Mutational analysis of a nanobody against human ACOT12

The target is human acetyl-coenzyme A thioesterase (ACOT12).

Target sequence: CIHWDISKQASLSDSNVEALKKLAAKRGWEVTSTVEKIKIYTLEEHDVLSVWVEKHVGSPAHLAYRLLSDFTKRPLWDPHFVSCEVIDWVSEDDQLYHITCPILNDDKPKDLVVLVSRRKPLKDGNTYTVAVKSVILPSVPPSPQYIRSEIICAGFLIHAIDSNSCIVSYFNHMSASILPYFAGNLGGWSKSIEETAASCIQFLENPPDD

Starting nanobody, numbered sequentially along the chain: QVQLVESGGGLVQAGGSLRLSCAASGFTFSSYAMAWFRRAPGKEREFVAAISWSGRSTFYTDSVKGRFTISRDHAKNTVSLQMNSLRPEDTAVYYCAALTRKSYYRYEEEYDYWGQGTRVTVSA

Backbone model:
Amino acid sequence: CIHWDISKQASLSDSNVEALKKLAAKRGWEVTSTVEKIKIYTLEEHDVLSVWVEKHVGSPAHLAYRLLSDFTKRPLWDPHFVSCEVIDWVSEDDQLYHITCPILNDDKPKDLVVLVSRRKPLKDGNTYTVAVKSVILPSVPPSPQYIRSEIICAGFLIHAIDSNSCIVSYFNHMSASILPYFAGNLGGWSKSIEETAASCIQFLENPPDD
Amino acid sequence: QVQLVESGGGLVQAGGSLRLSCAASGFTFSSYAMAWFRRAPGKEREFVAAISWSGRSTFYTDSVKGRFTISRDHAKNTVSLQMNSLRPEDTAVYYCAALTRKSYYRYEEEYDYWGQGTRVTVSA
Repeated sequence: CIHWDISKQASLSDSNVEALKKLAAKRGWEVTSTVEKIKIYTLEEHDVLSVWVEKHVGSPAHLAYRLLSDFTKRPLWDPHFVSCEVIDWVSEDDQLYHITCPILNDDKPKDLVVLVSRRKPLKDGNTYTVAVKSVILPSVPPSPQYIRSEIICAGFLIHAIDSNSCIVSYFNHMSASILPYFAGNLGGWSKSIEETAASCIQFLENPPDD
Repeated sequence: QVQLVESGGGLVQAGGSLRLSCAASGFTFSSYAMAWFRRAPGKEREFVAAISWSGRSTFYTDSVKGRFTISRDHAKNTVSLQMNSLRPEDTAVYYCAALTRKSYYRYEEEYDYWGQGTRVTVSA
């Protein structure tokens, strides 16, 4: 987990984006599910399971990017998020969020403090990036209401296909300690991921008017 | 009742300065980011500057960077725009606007409350 330091803001932003791109470029991703517009890949390394969810979306890439980079809208489609509130506008492309998650089994709910870093394609590129990483922010310390949790590396790579469609790839680098959160079996976990991905597609193709 | 009331507009020679002020009432000022937009004759309203709810972050459209400064005063519930080195193309009606804690400050459709505007004319 990275301590947020305003004097190193640009470096932290770039590091966040590069971590996501590095995760996406790893070798060894294996298909574990294919359902219509959704493909799920996993990558097992030592004590880590990483997930890549690829979604075909009938929405322009730039609109999908605007919607997915705005984490205040995440709870509208992702049931793993109860609230996402902007802590600060750090730069044009970087924002700090406080995130809360639902109570699962009688445990305390979890919360997160994250840096969201977003990038539009350069020159003739066609890929948008939304990278997410937990940071330690002294002004928002852990509280007794929540178990302060950590996202190591997660986010979206959004690849334009044509003017009206895109491929949205979600990545999440999870430690073994995250696996019990998903009920401890890949079958049930895979179906939950498929349902969340379908909700994401629906949201992107039918965005709210606000 | 929410009100945003702009003042400080007027006629000024190119190269001159003006300071716009916006008095806010009817809502918890510290919970809102504040911004200035402008509408030049025959054009659509465009983003000029924004300041975060805490006042720690400020943002400007490229054409005004280095010339305009946005600030806010939590004790007086006001937001100000200091406009220096004014040019004829800065001629517009300037609007004060308020936004809850949202991700995007550049899109006018995201803003919750708007003032009536104050006219700034910059003569050659």

All structures and binding outcomes are computational estimates, and none has been measured.

Round 1 tests binder Phe59 to Val, and the predicted verdict is a large loss. Phe59, in CDR2, rests against target Trp89 and Ser91, whereas the valine variant has no reliable binding pose. The short, branched side chain probably cannot cover the surface that the ring does.

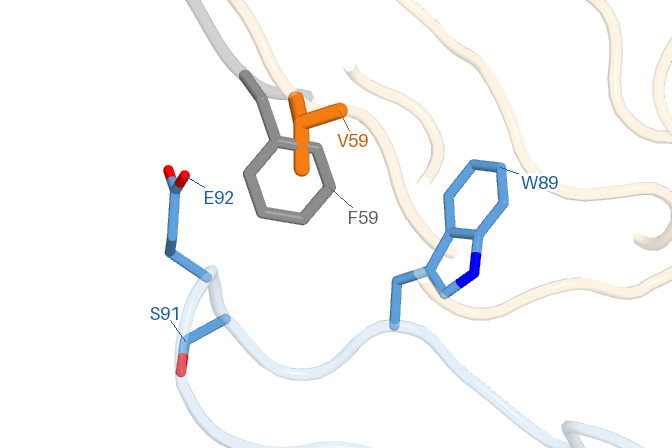
Phe59 to Val near target Trp89, Ser91 and Glu92, with the old side chain gray, the new one orange and target residues blue. Throughout, dashed lines are the polar contacts of just the one model drawn; the description keeps to bonds found in a majority of the models.

In round 2, Arg56 to Ser with Tyr104 to Phe is predicted to be strongly affinity-reducing. Binder Arg56 has no stable target contact, but Tyr104, in CDR3, lies against target Arg66, Asp70 and Arg118 and hydrogen-bonds to Ser69 and Arg118. The variant cannot be placed with confidence, and this round alone cannot separate the two mutations.

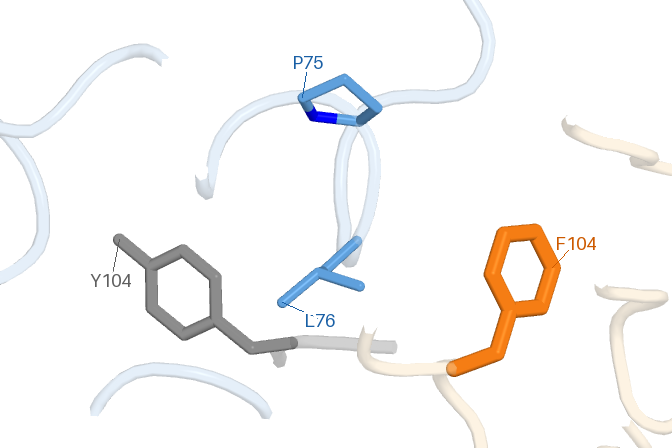
Tyr104 to Phe, with the old binder overlaid on the new pose and target Pro75 and Leu76 drawn.

Round 3 makes Tyr104 to Phe alone, and computed affinity declines steeply from the running best, still the starting design. The pose is again uncertain. Phenylalanine keeps the ring and lacks only the hydroxyl, suggesting that this polar part of the target needs a hydrogen-bonding partner as well as aromatic packing.

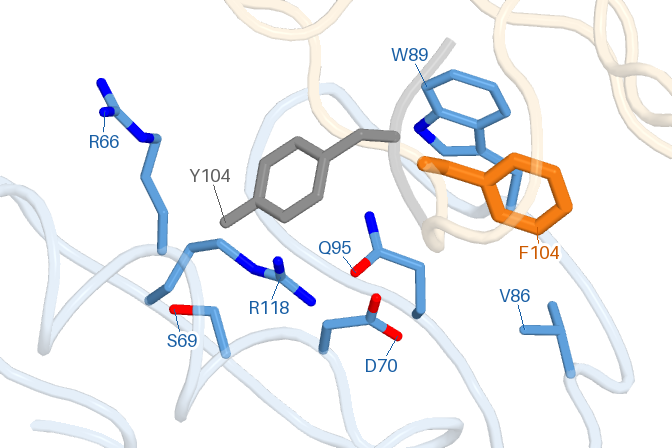
Tyr104 to Phe among target residues including Arg66, Ser69, Asp70 and Arg118.

In round 4, Arg56 to Ser with Leu99 to Met amounts to a predicted gain for binding. Binder Ser56 forms a new hydrogen bond to target Asp88, while Met99 sits against target Trp89 as leucine did. Either the new bond or a better fit of the flexible methionine could be responsible. Both mutations are carried forward.

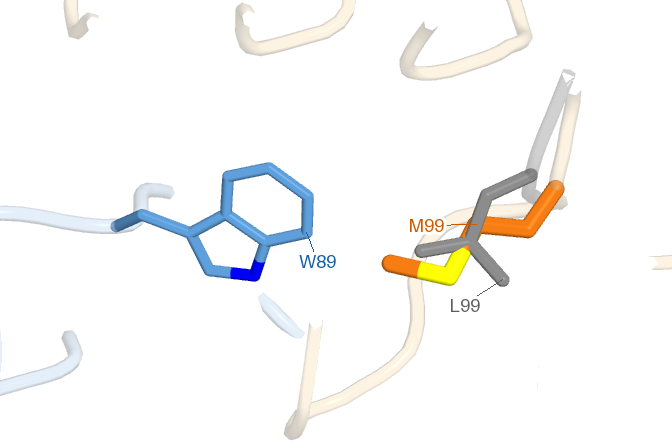
Leu99 to Met beside target Trp89.

Round 5 combines Ser57 to Asn, Arg101 to Lys and Tyr105 to Trp, which are expected to make a tighter binder than the running best. Asn57 keeps a hydrogen bond to the backbone of target Trp89, and Lys101 only grazes target Val86. Trp105 gives up a hydrogen bond to target Glu92 but extends its packing from Trp89 to Ser91 and Glu92. That broader coverage may help, although binder Tyr104 loses its packing against target Arg66. All three mutations are kept.

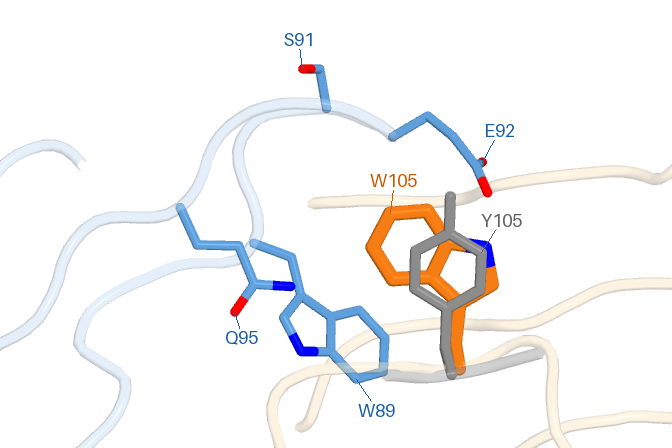
Tyr105 to Trp with target Trp89, Ser91, Glu92 and Gln95.

The round 6 sequence, containing Ser52 to Asn, Ser54 to Arg, Lys101 to Arg and Trp105 to Tyr, is modelled to bind far more loosely. Beforehand, binder Ser52 and Trp105 both lie against target Trp89, while binder positions 54 and 101 make little or no contact. The variant has no dependable pose from which to identify a cause, and it is discarded.

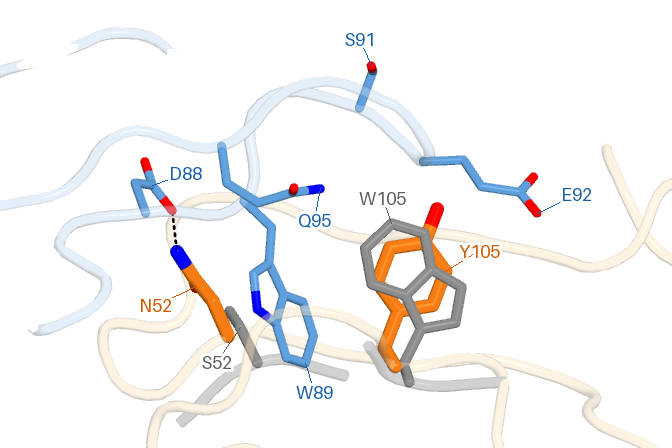
Trp105 to Tyr and Ser52 to Asn near target Asp88, Trp89, Ser91 and Glu92.

Round 7 tests Ser31 to Asp with Ser54 to Arg, and the computed verdict is neutral. Binder position 31, in CDR1, has no lasting target contact with either side chain. Arg54 gains a hydrogen bond to the backbone of target Ile87, and binder Phe59 now reaches target Val90. These additions bring no net benefit, so the running best stands.

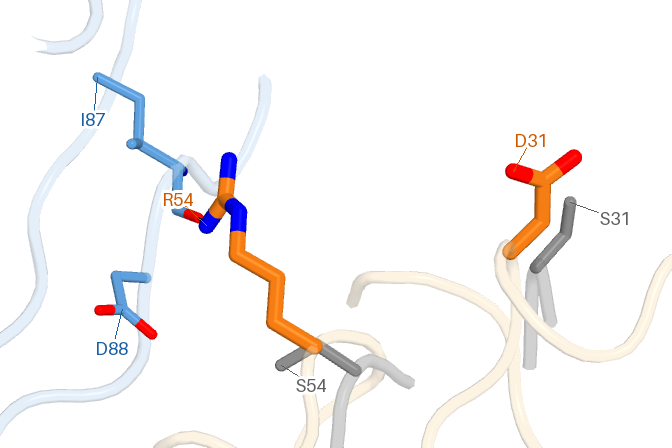
Ser54 to Arg and Ser31 to Asp, shown with target Ile87 and Asp88.

In round 8, Ser54 to Arg with Trp105 to Tyr is predicted to be affinity-reducing. Arg54 only brushes target Ile87 and Asp88, although binder Trp53 gains contacts with both. Tyr105 recovers the hydrogen bond to target Glu92 but stops packing against Ser91 and Glu92, and binder Ser103 loses a hydrogen bond to target Asp70. These losses may outweigh the gains, and neither mutation is kept.

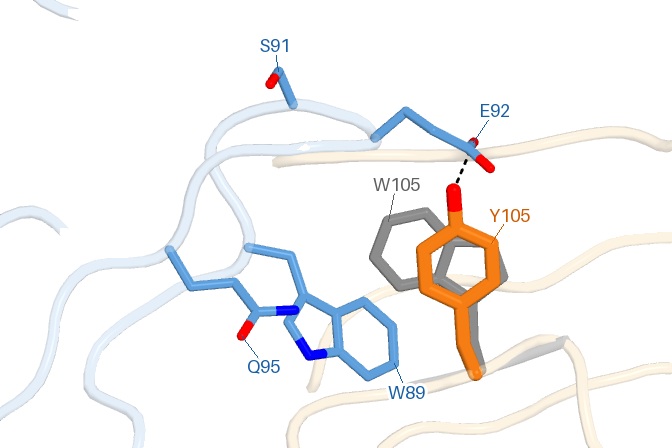
Trp105 to Tyr beside target Trp89, Ser91, Glu92 and Gln95.

Round 9 introduces Ser52 to Asn, Thr100 to Pro and Lys101 to Arg, and modelled affinity falls below the running best. Asn52 stays against target Trp89 and adds a hydrogen bond to Asp88. Binder position 100 still has no persistent contact, and Arg101 remains peripheral. Binder Ser103 and Tyr104 gain packing, but Glu110 loses its salt bridge with target Arg66, a possible source of the decline. The set is dropped.

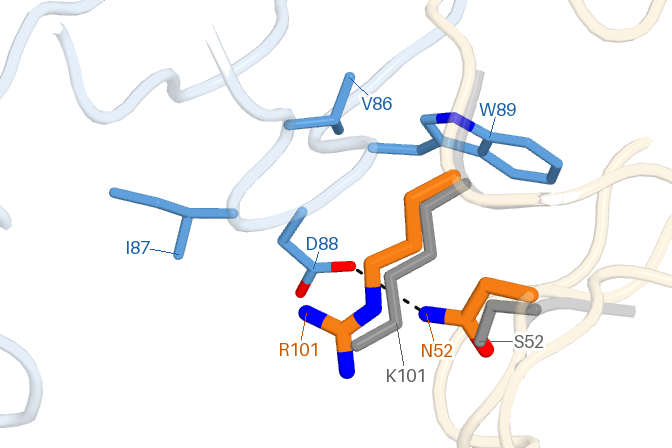
Ser52 to Asn and Lys101 to Arg with target Val86, Ile87, Asp88 and Trp89.

In round 10, Ser31 to Asp, Ser52 to Asn and Lys101 to Arg represent a slight predicted gain for binding. The Asn52 amide again hydrogen-bonds to target Asp88, this time without loss of the salt bridge to target Arg66, which may explain the difference. Binder Asp31 has no stable contact, and Arg101 skims target Val86 as lysine did. All three mutations enter the running best.

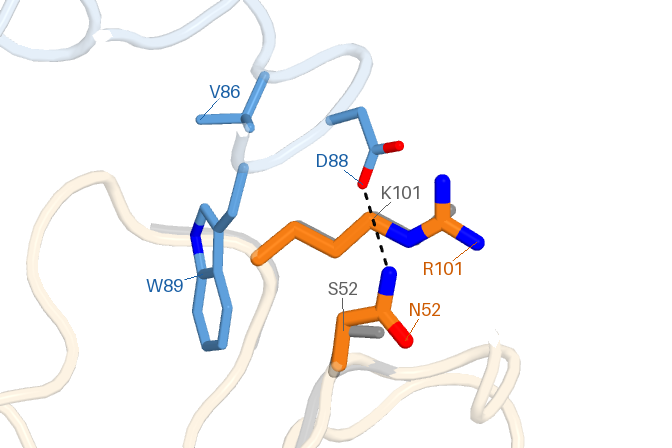
Ser52 to Asn and Lys101 to Arg near target Val86, Asp88 and Trp89.

Round 11 pairs Thr100 to Pro with Trp105 to Tyr, which is expected to yield a tighter binder. Here Tyr105 retains the packing that tryptophan made against target Trp89, Ser91 and Glu92, and adds a hydrogen bond to the Glu92 backbone. Binder Ser103 gains a backbone hydrogen bond to target Trp89, while binder Tyr104 trades its bond to target Arg118 for one to the backbone of Ser69. Pro100 makes no steady contact but may restrain CDR3 in a suitable shape. Both mutations appeared earlier in losing combinations, so their value seems to depend on the surrounding sequence. Both are carried forward.

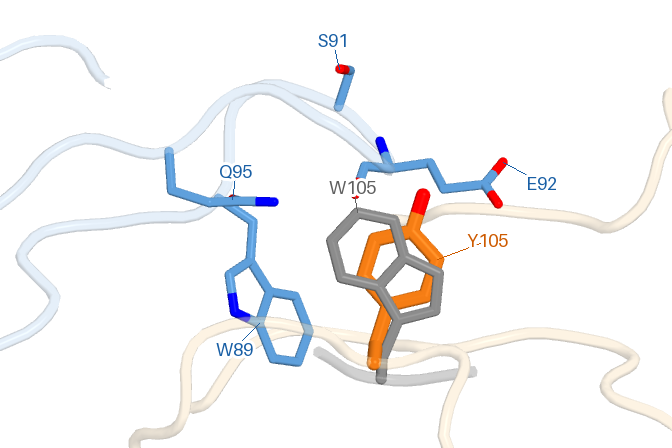
Trp105 to Tyr with target Trp89, Ser91, Glu92 and Gln95.

The round 12 sequence, containing Ser54 to Arg alone, is computed to bind slightly more loosely. Unlike serine, Arg54 hydrogen-bonds to the backbone of target Ile87 and forms a salt bridge with Asp88, so the contacts do not explain the result. The cost of desolvating and ordering a long, charged side chain may offset them. Ser54 stays.

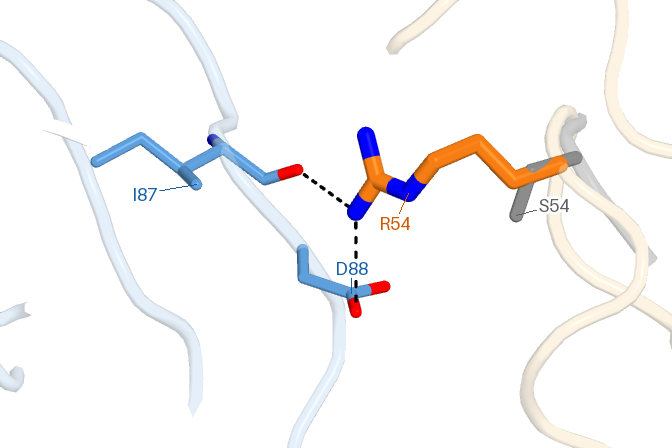
Ser54 to Arg beside target Ile87 and Asp88.

Round 13 tests Ser54 to Arg with Asn57 to Ser, and the predicted verdict is a loss. Arg54 repeats its contacts from round 12, while binder position 57 only grazes target Asp88 and Trp89 with either side chain. The clearer decline suggests that asparagine is preferable here, though the contacts do not show why. The running best is unchanged.

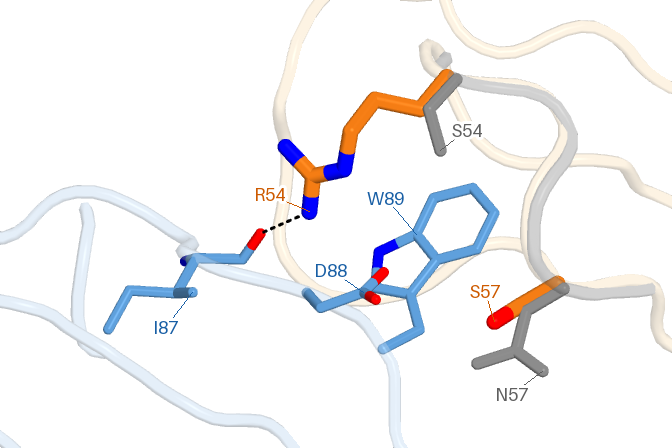
Asn57 to Ser and Ser54 to Arg near target Ile87, Asp88 and Trp89.

In round 14, Trp53 to Tyr with Ser103 to Trp is modelled as strongly affinity-reducing. Binder Trp53 covers target Val86 and Trp89. Binder Ser103 hydrogen-bonds to target Asp70 and Tyr97 and, through its backbone, to Trp89 and Gln95. The variant has no trustworthy pose and is discarded. Tryptophan plausibly cannot fit the serine's polar niche, although the smaller ring at position 53 may also contribute.

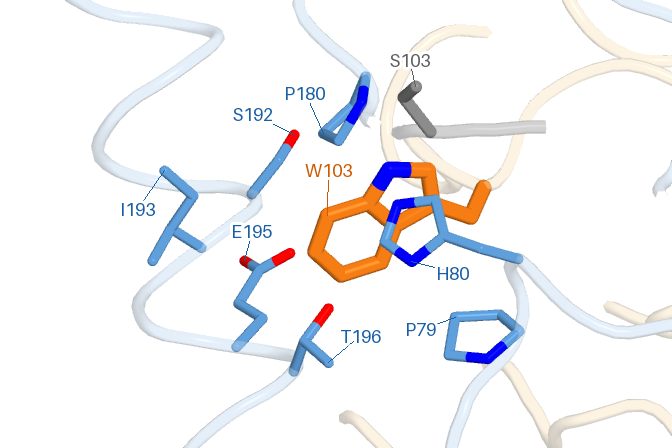
Ser103 to Trp, with the old binder overlaid on the new pose near target residues including Pro79, His80 and Ile193.

Round 15 combines Ser54 to Arg, Asn57 to Ser and Glu108 to Pro, and predicted affinity probably declines from the running best. Arg54 again bonds to target Ile87 and Asp88, and binder Ser57 remains marginal. Binder position 108 has no stable contact before or after, while neighbouring Glu109 gains packing against target Arg66. The contacts offer no clear reason for a decline, and the mutations are not kept.

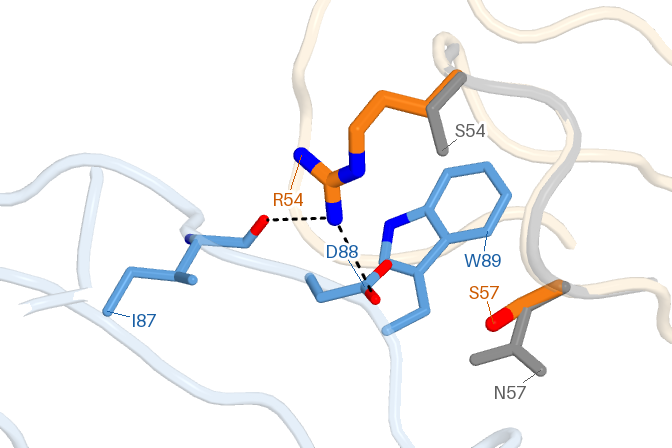
Asn57 to Ser and Ser54 to Arg, shown with target Ile87, Asp88 and Trp89.

The overall best is the round 11 design, which has a confidently modelled interface and is predicted to bind far better than the start. It carries Ser31 to Asp, Ser52 to Asn, Arg56 to Ser, Ser57 to Asn, Leu99 to Met and Thr100 to Pro.

Final sequence: QVQLVESGGGLVQAGGSLRLSCAASGFTFSDYAMAWFRRAPGKEREFVAAINWSGSNTFYTDSVKGRFTISRDHAKNTVSLQMNSLRPEDTAVYYCAAMPRKSYYRYEEEYDYWGQGTRVTVSA

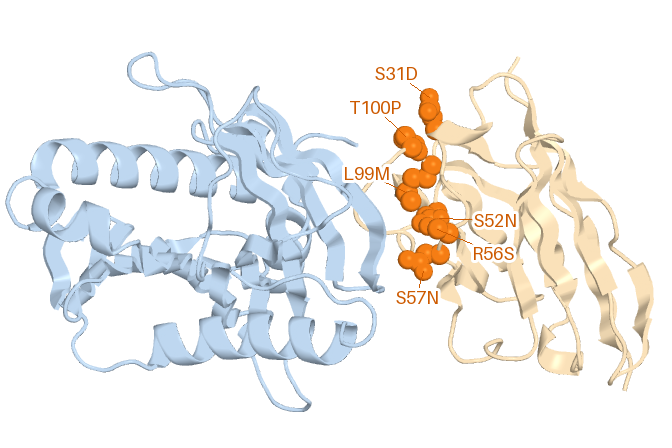
The final complex, with the target pale blue, the binder pale orange and side chains that differ from the start as orange spheres.

The predictions favor a binder that surrounds target Trp89 with nonpolar and aromatic side chains, here Ala33, Trp53, Phe59, Met99 and Tyr105, with an amide at binder position 52 reaching target Asp88. Around target Ser69 and Asp70, they favor a small hydrogen-bonding residue at binder position 103 and a tyrosine at 104. Complementary charges complete the interface, with binder Arg106 pairing with target Glu92, and binder Glu109 and Glu110 with target Arg66.

The predictions disfavor shrinking binder Phe59 to valine, removing the Tyr104 hydroxyl, and combining a bulky Trp103 with Tyr53. Arginine at binder position 54 adds contacts but appears in no improved design. Asn52, Pro100 and Tyr105 are favored together in the final sequence, yet each also occurs in variants predicted to bind more weakly, so they are best judged in combination.